Recognition of a DUF4864 protein by a helical minibinder

The site on this DUF4864 domain-containing protein from Paracoccaceae posed a problem of mixed chemistry. Its helices offered methionines and other nonpolar side chains among polar ones, while nearby strands and loops presented backbone groups and charges of both signs. A 64-residue minibinder had to accommodate both kinds of surface. All structures and binding outcomes described here were computed, not measured.

Target sequence: MRNFLFILCLALAPLGAAAQERLDPNPEIRGVIQNQLDAFSTGNVFTAWTFASPTIQDMFGDAMTFGTMVERGYPMVWQPGETTFLGLRQEGGRLLQQVQIVDPTGRPHLLAYDMVQIDGDWRIAGVTVLRGQGVGA

Starting binder: SENPIQRIVREEPHLVRPLLVLFLRKNPEIGVEVGDMDAEEVDEVILKLYEEYPEPFEKILNKQ

Co-folded model of the target and the binder:
Amino acid sequence: MRNFLFILCLALAPLGAAAQERLDPNPEIRGVIQNQLDAFSTGNVFTAWTFASPTIQDMFGDAMTFGTMVERGYPMVWQPGETTFLGLRQEGGRLLQQVQIVDPTGRPHLLAYDMVQIDGDWRIAGVTVLRGQGVGA
Amino acid sequence: SENPIQRIVREEPHLVRPLLVLFLRKNPEIGVEVGDMDAEEVDEVILKLYEEYPEPFEKILNKQ
Repeated sequence: MRNFLFILCLALAPLGAAAQERLDPNPEIRGVIQNQLDAFSTGNVFTAWTFASPTIQDMFGDAMTFGTMVERGYPMVWQPGETTFLGLRQEGGRLLQQVQIVDPTGRPHLLAYDMVQIDGDWRIAGVTVLRGQGVGA
Repeated sequence: SENPIQRIVREEPHLVRPLLVLFLRKNPEIGVEVGDMDAEEVDEVILKLYEEYPEPFEKILNKQ
């Protein structure tokens, strides 16, 4: 492949400057997220806390305080129903796993999990609840 | 100039909701329910609360 053709493709990259880089699925990232959701669903707040990033752990200080934060701030994560892993993407230094979770009332929520790797282990740095498009099927 | 909450919303959006929940836990007289909010609603609420109560927020930020 001629290098100037790749340079031309990179020169067109500004047309997608607002677009995130889509990545192949990562089973380790999915496993960490699923393990935390499973821990919440069984009431194991201590295990769920171990998947949080050091920043989140330091912010709340202990597993019980962290668990209360999730219960009050993320009820769809606290009692998760059906979980669907969507795209994984890189955005401005952030690694985002998109996940749809159905809450106990049957309402779907679209979430973005900020993932970081600490000493080779994947951790959850935070979760953003995205505005749904609101159009039911 | 940009205040500290505006910077977090822009640079570390994953921390905004945990920070808001922590603030509300420390200030329970402020009756705000977070669980039904999306990220845009959370951003609006935390920015408004910072303007009204900058010192309690800054205590949390300085301890972190």

Each candidate was made from the best design up to that point, called the parent, and compared with it.

1. R17Q changed an arginine in binder helix 2 that hydrogen-bonded to the backbone of target G73 and lay against G73, Y74 and V129. Taken on its own, the mutation appeared to disfavor predicted binding strongly, and it was dropped. The binder could no longer be placed on the target with confidence. Glutamine probably lacked the reach to supply both the hydrogen bond and the packing.

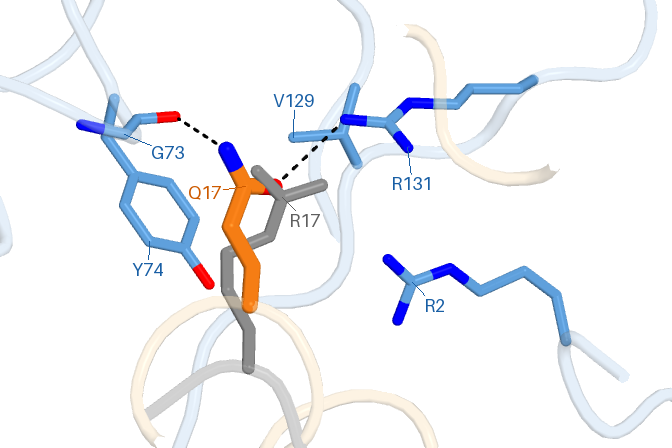
R17Q is shown with the old side chain in gray, the new one in orange, and target residues including G73, Y74 and V129 in blue. The close-ups each come from a single predicted structure, whose polar contacts are dashed; the text follows the consensus of the predictions, so the two can differ.

2. D36G removed a binder loop aspartate that had no lasting contact with the target. The predictions marked this as probably a better binder, and it became the parent. Glycine made no lasting contact either, so the contacts did not explain the gain, though greater loop freedom may have helped.

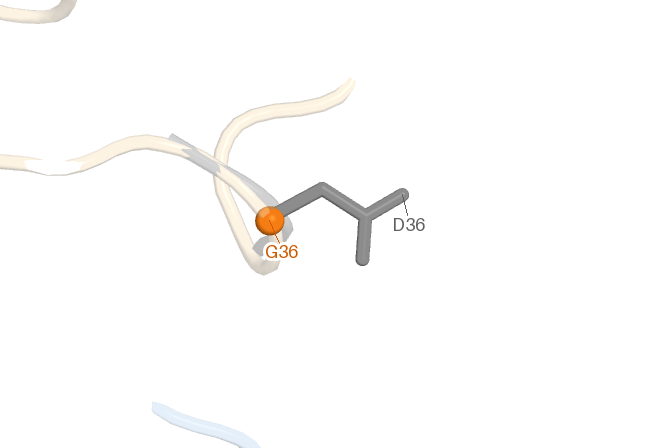
D36G is shown with no target residue near enough to draw.

3. P13N replaced a proline in binder helix 2 that rested against target R94. Swapped into the parent, it severely impaired modelled binding and was discarded. Asparagine only grazed target T128. Binder H14, L15 and P18 lost their respective contacts with target A125, T55 and I56, although binder R25 gained target T68. The rigid proline ring may have helped seat this end of the helix.

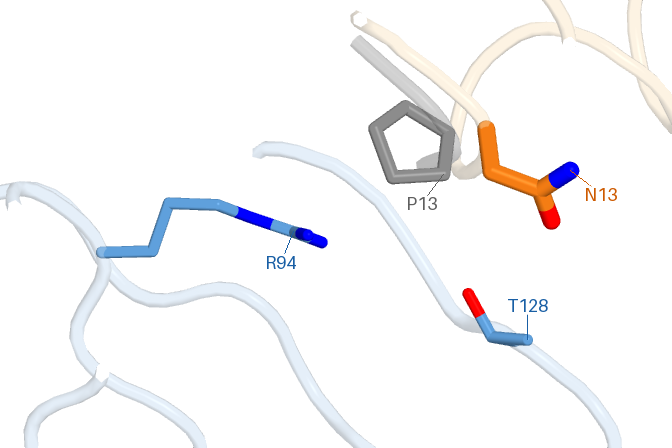
P13N is shown beside target R94 and T128.

4. P13Q put a longer amide in place of the same proline next to target R94. Against the target, this form was predicted to perform far worse than the parent, and proline stayed. Glutamine also merely brushed target T128, suggesting that extra length was no substitute for the ring.

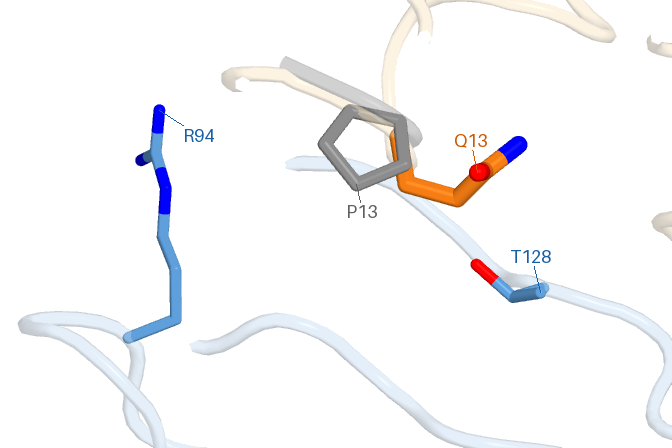
P13Q is shown beside target R94 and T128.

5. P18G removed another proline of binder helix 2, which sat against target I56 and F60. Against the parent, it likely lost on computed binding and was not kept. Glycine made only glancing contact with target F60, M69 and Y74, and binder L15 left target T55. The mutation probably left a nonpolar space underfilled and loosened the helix.

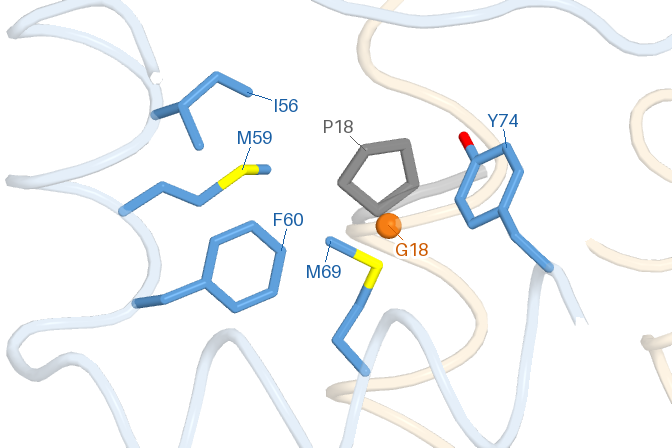
P18G is shown among target I56, M59, F60, M69 and Y74.

6. V9I and P56N altered binder helices 1 and 4, at positions with no steady hold on the target. The sequence containing both was predicted to bind more tightly and became the parent. Neither new residue engaged the target, but binder L24 now packed against target R72, and the backbone of binder V32 hydrogen-bonded to it. An indirect adjustment seemed plausible, though this candidate could not separate the two mutations.

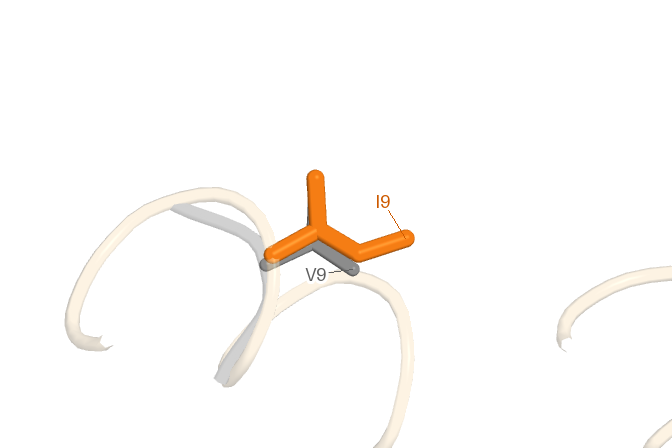
V9I is shown with no target residue near enough to draw.

7. A39S and E40L changed binder helix 3, where A39 shared a backbone hydrogen bond with target V129 and E40, in this parent, only skimmed target R131. Taken together, they appeared neutral for predicted binding and were not adopted. Serine kept the bond and added another to the V129 backbone, while leucine lay against R131. Added contacts thus did not guarantee a gain.

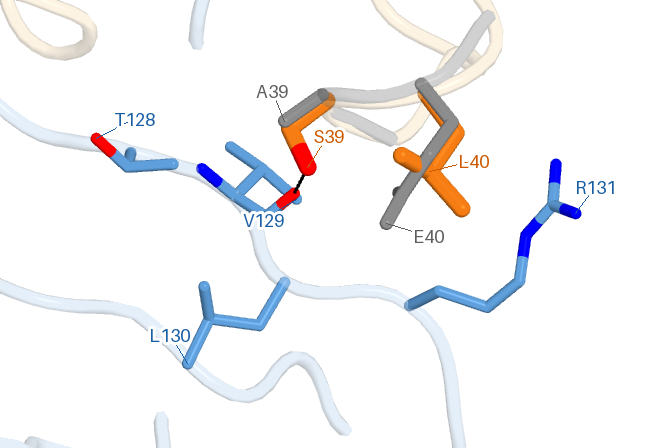
A39S and E40L are shown with target T128, V129, L130 and R131.

8. K63G removed a lysine in binder helix 4 that lacked any persistent target contact. It was computed to be probably a neutral change, and the parent stood. Glycine was equally uninvolved, as suited a position near the end of the chain and outside the interface.

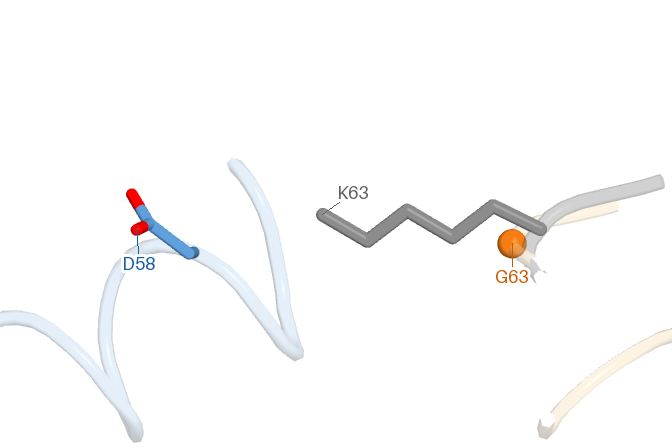
K63G is shown with target D58.

9. H14E replaced a histidine in binder helix 2 that nestled against target D114, A125 and G126. Introduced into the parent, it weakened modelled binding and was rejected. Glutamate still touched G126 and formed a salt bridge with target R94, but its charge lay close to that of D114. Repulsion and lost packing probably outweighed the new ion pair.

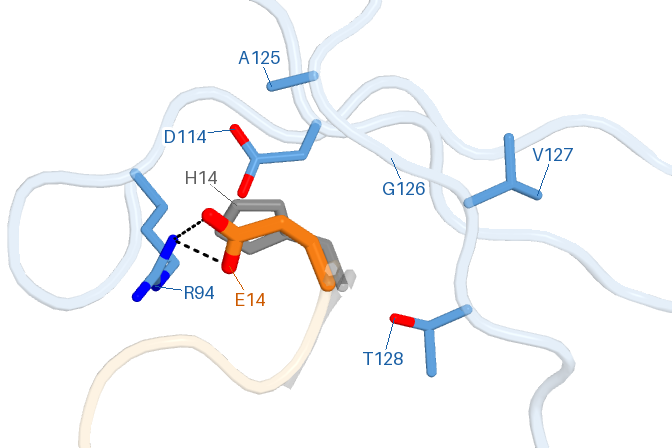
H14E is shown with target residues including R94, D114, A125 and G126.

10. P13S and L24A replaced binder helix 2 residues that leaned on target R94 and R72, respectively. This form was expected to perform far worse than the parent and was set aside. Serine scarcely reached target R94 and T128, and alanine held no contact. Binder H14 lost target A125, and binder L15 lost target T55 and I56, although binder G35 gained a backbone hydrogen bond with R72. The result echoed the other P13 replacements, but L24A could have contributed.

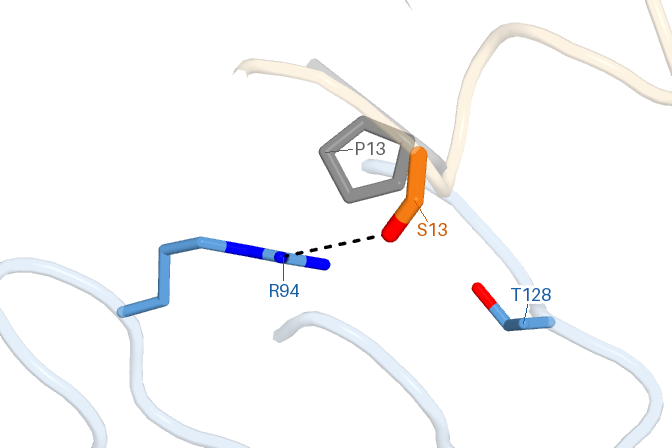
P13S is shown beside target R94 and T128.

11. R25I exchanged an arginine in binder helix 2, which touched target T65, for a branched hydrocarbon. Against the parent, it likely won on predicted binding and was carried forward. Isoleucine settled against target T68 and M69, and binder L15 gained target M59, while binder V21, L24 and V32 parted from target R72. Better nonpolar packing apparently more than repaid those losses.

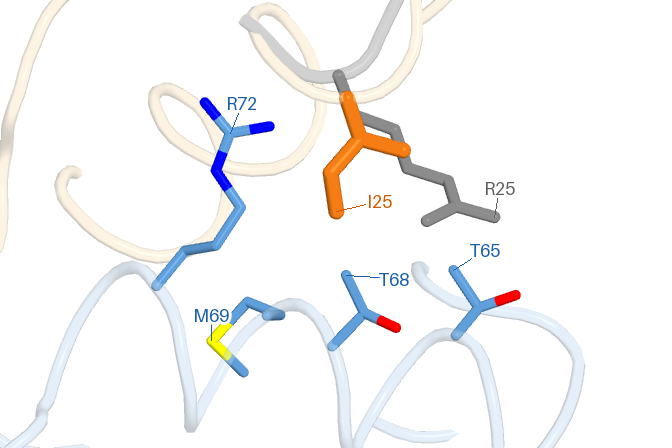
R25I is shown among target T65, T68, M69 and R72.

12. I9V restored the original valine in binder helix 1, and E58F changed helix 4; neither outgoing residue had a regular target partner. The sequence containing both was modelled as binding about as tightly as the parent, which was retained. Both new residues stayed off the target, although binder G35 gained a backbone hydrogen bond with target R72. This hinted that I9 was dispensable, unless E58F masked its loss.

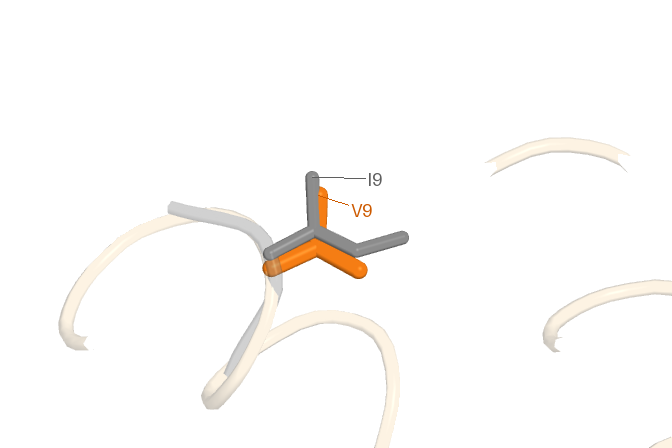
I9V is shown with no target residue near enough to draw.

13. L15T and V21R altered binder helix 2, where L15 covered target T55, I56 and M59, and V21 met target M69. Together they appeared to disfavor computed binding greatly and were discarded. No reliable bound arrangement emerged. Shrinking one nonpolar side chain and charging another probably disrupted the hydrophobic face, but the share of each was unknown.

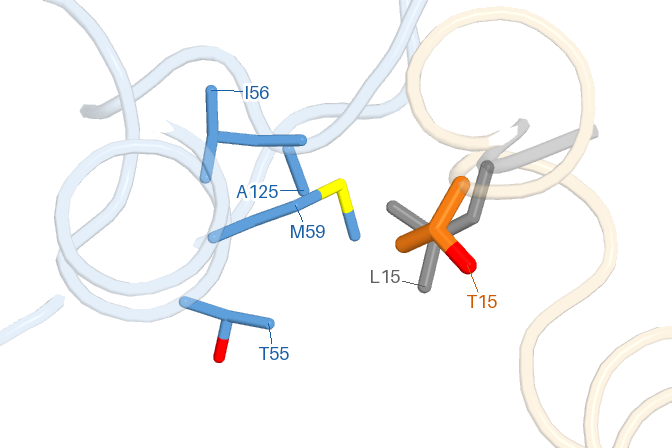
L15T is shown with target T55, I56, M59 and A125.

14. D38S replaced a binder loop aspartate that lay against target R131 and formed a salt bridge with it. The prediction was of a probably weaker binder, so aspartate remained. Serine had no stable target contact. New hydrogen bonds from binder H14 to target D114 and from binder G35 to target R72 apparently did not make up for the lost charge pair.

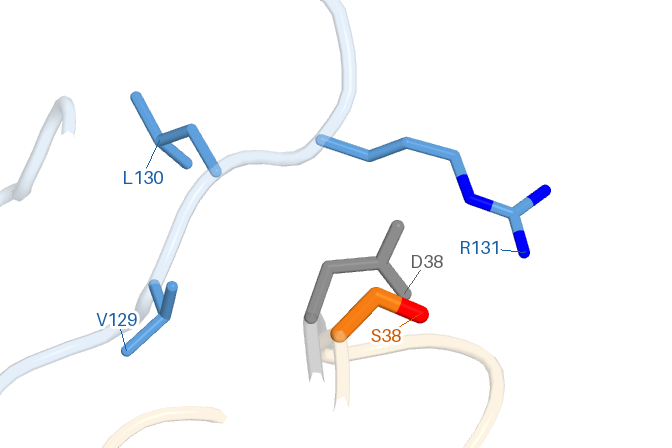
D38S is shown with target V129, L130 and R131.

15. P18I replaced the binder proline that by now contacted target I56, F60 and M69. Swapped into the parent, it impaired predicted binding and was dropped. Isoleucine packed against target M59, F60, M69 and Y74, but binder L15 lost target T55, I56 and M59. Since both glycine and isoleucine fell short, proline's particular shape probably mattered more than hydrophobic bulk.

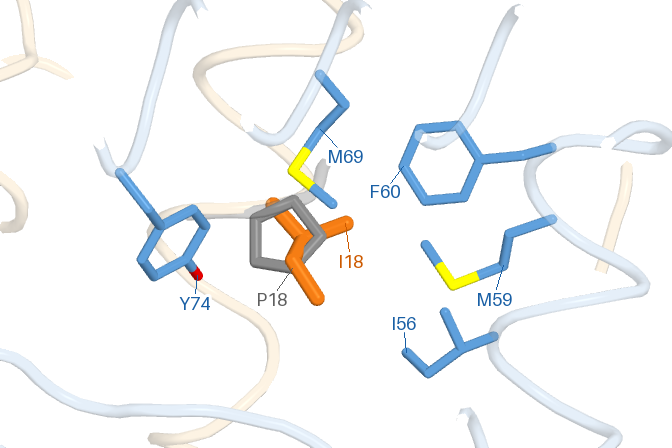
P18I is shown among target I56, M59, F60, M69 and Y74.

16. H14F and I25E changed the binder histidine on target D114, A125 and G126, and the binder isoleucine on target T68 and M69. This form performed worse than the parent in the predictions and was not kept. Phenylalanine retained the histidine's partners and added target R94, while glutamate traded T68 and M69 for a salt bridge with target R72. Binder E12 paired with R94 and binder P18 gained target M59, but binder L15 lost M59, and both L15 and P18 lost target I56. Weaker nonpolar packing was a plausible cause, attributable to either mutation or both.

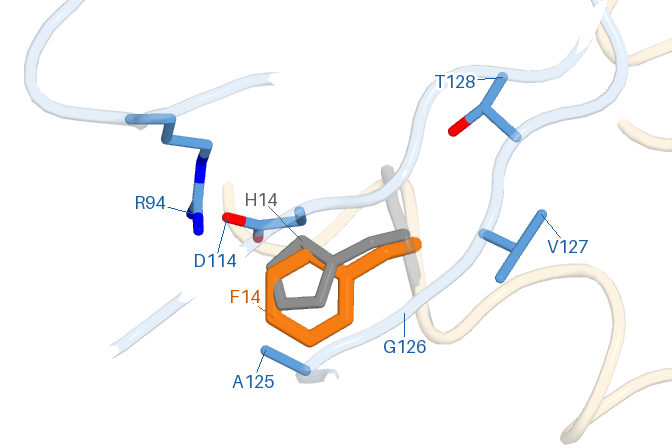
H14F is shown with target residues including R94, D114, A125 and G126.

The best design was candidate 11, which carried V9I, R25I, D36G and P56N. It had a confidently modelled interface and was predicted to bind far better than the starting binder.

Final binder: SENPIQRIIREEPHLVRPLLVLFLIKNPEIGVEVGGMDAEEVDEVILKLYEEYPENFEKILNKQ

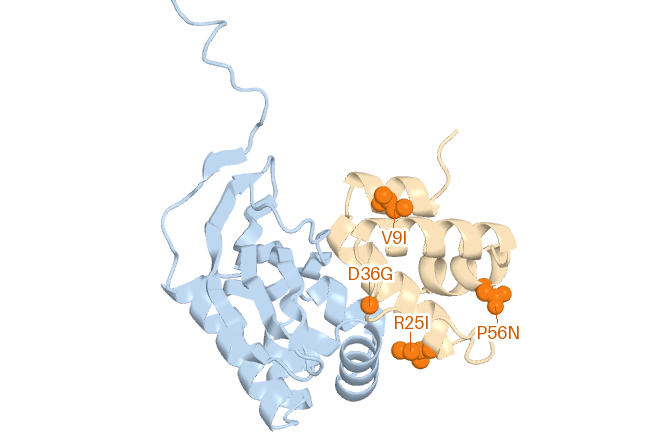
The final complex is shown with the target in pale blue, the binder in pale orange, and side chains that differ from the start as orange spheres.

The predictions favored an interface carried mainly by binder helix 2. They preferred proline at 13 against target R94, histidine at 14 over target D114, A125 and G126, and arginine at 17 reaching the backbone of target G73. Binder L15, P18, V21, L22 and I25 formed a nonpolar face over target I56, M59, F60 and M69, although L22 was never varied. Beyond the helix, they favored an acidic residue at binder 38 opposite target R131, with binder E40 also pairing with R131 and a small residue at 39 bonding through its backbone to target V129. Glycine was preferred to aspartate at binder 36, without direct contact. The changes they disfavored were replacing binder P13 or P18, shortening R17 to glutamine, placing negative charge beside target D114, removing the charge of binder D38, and making the nonpolar face more polar.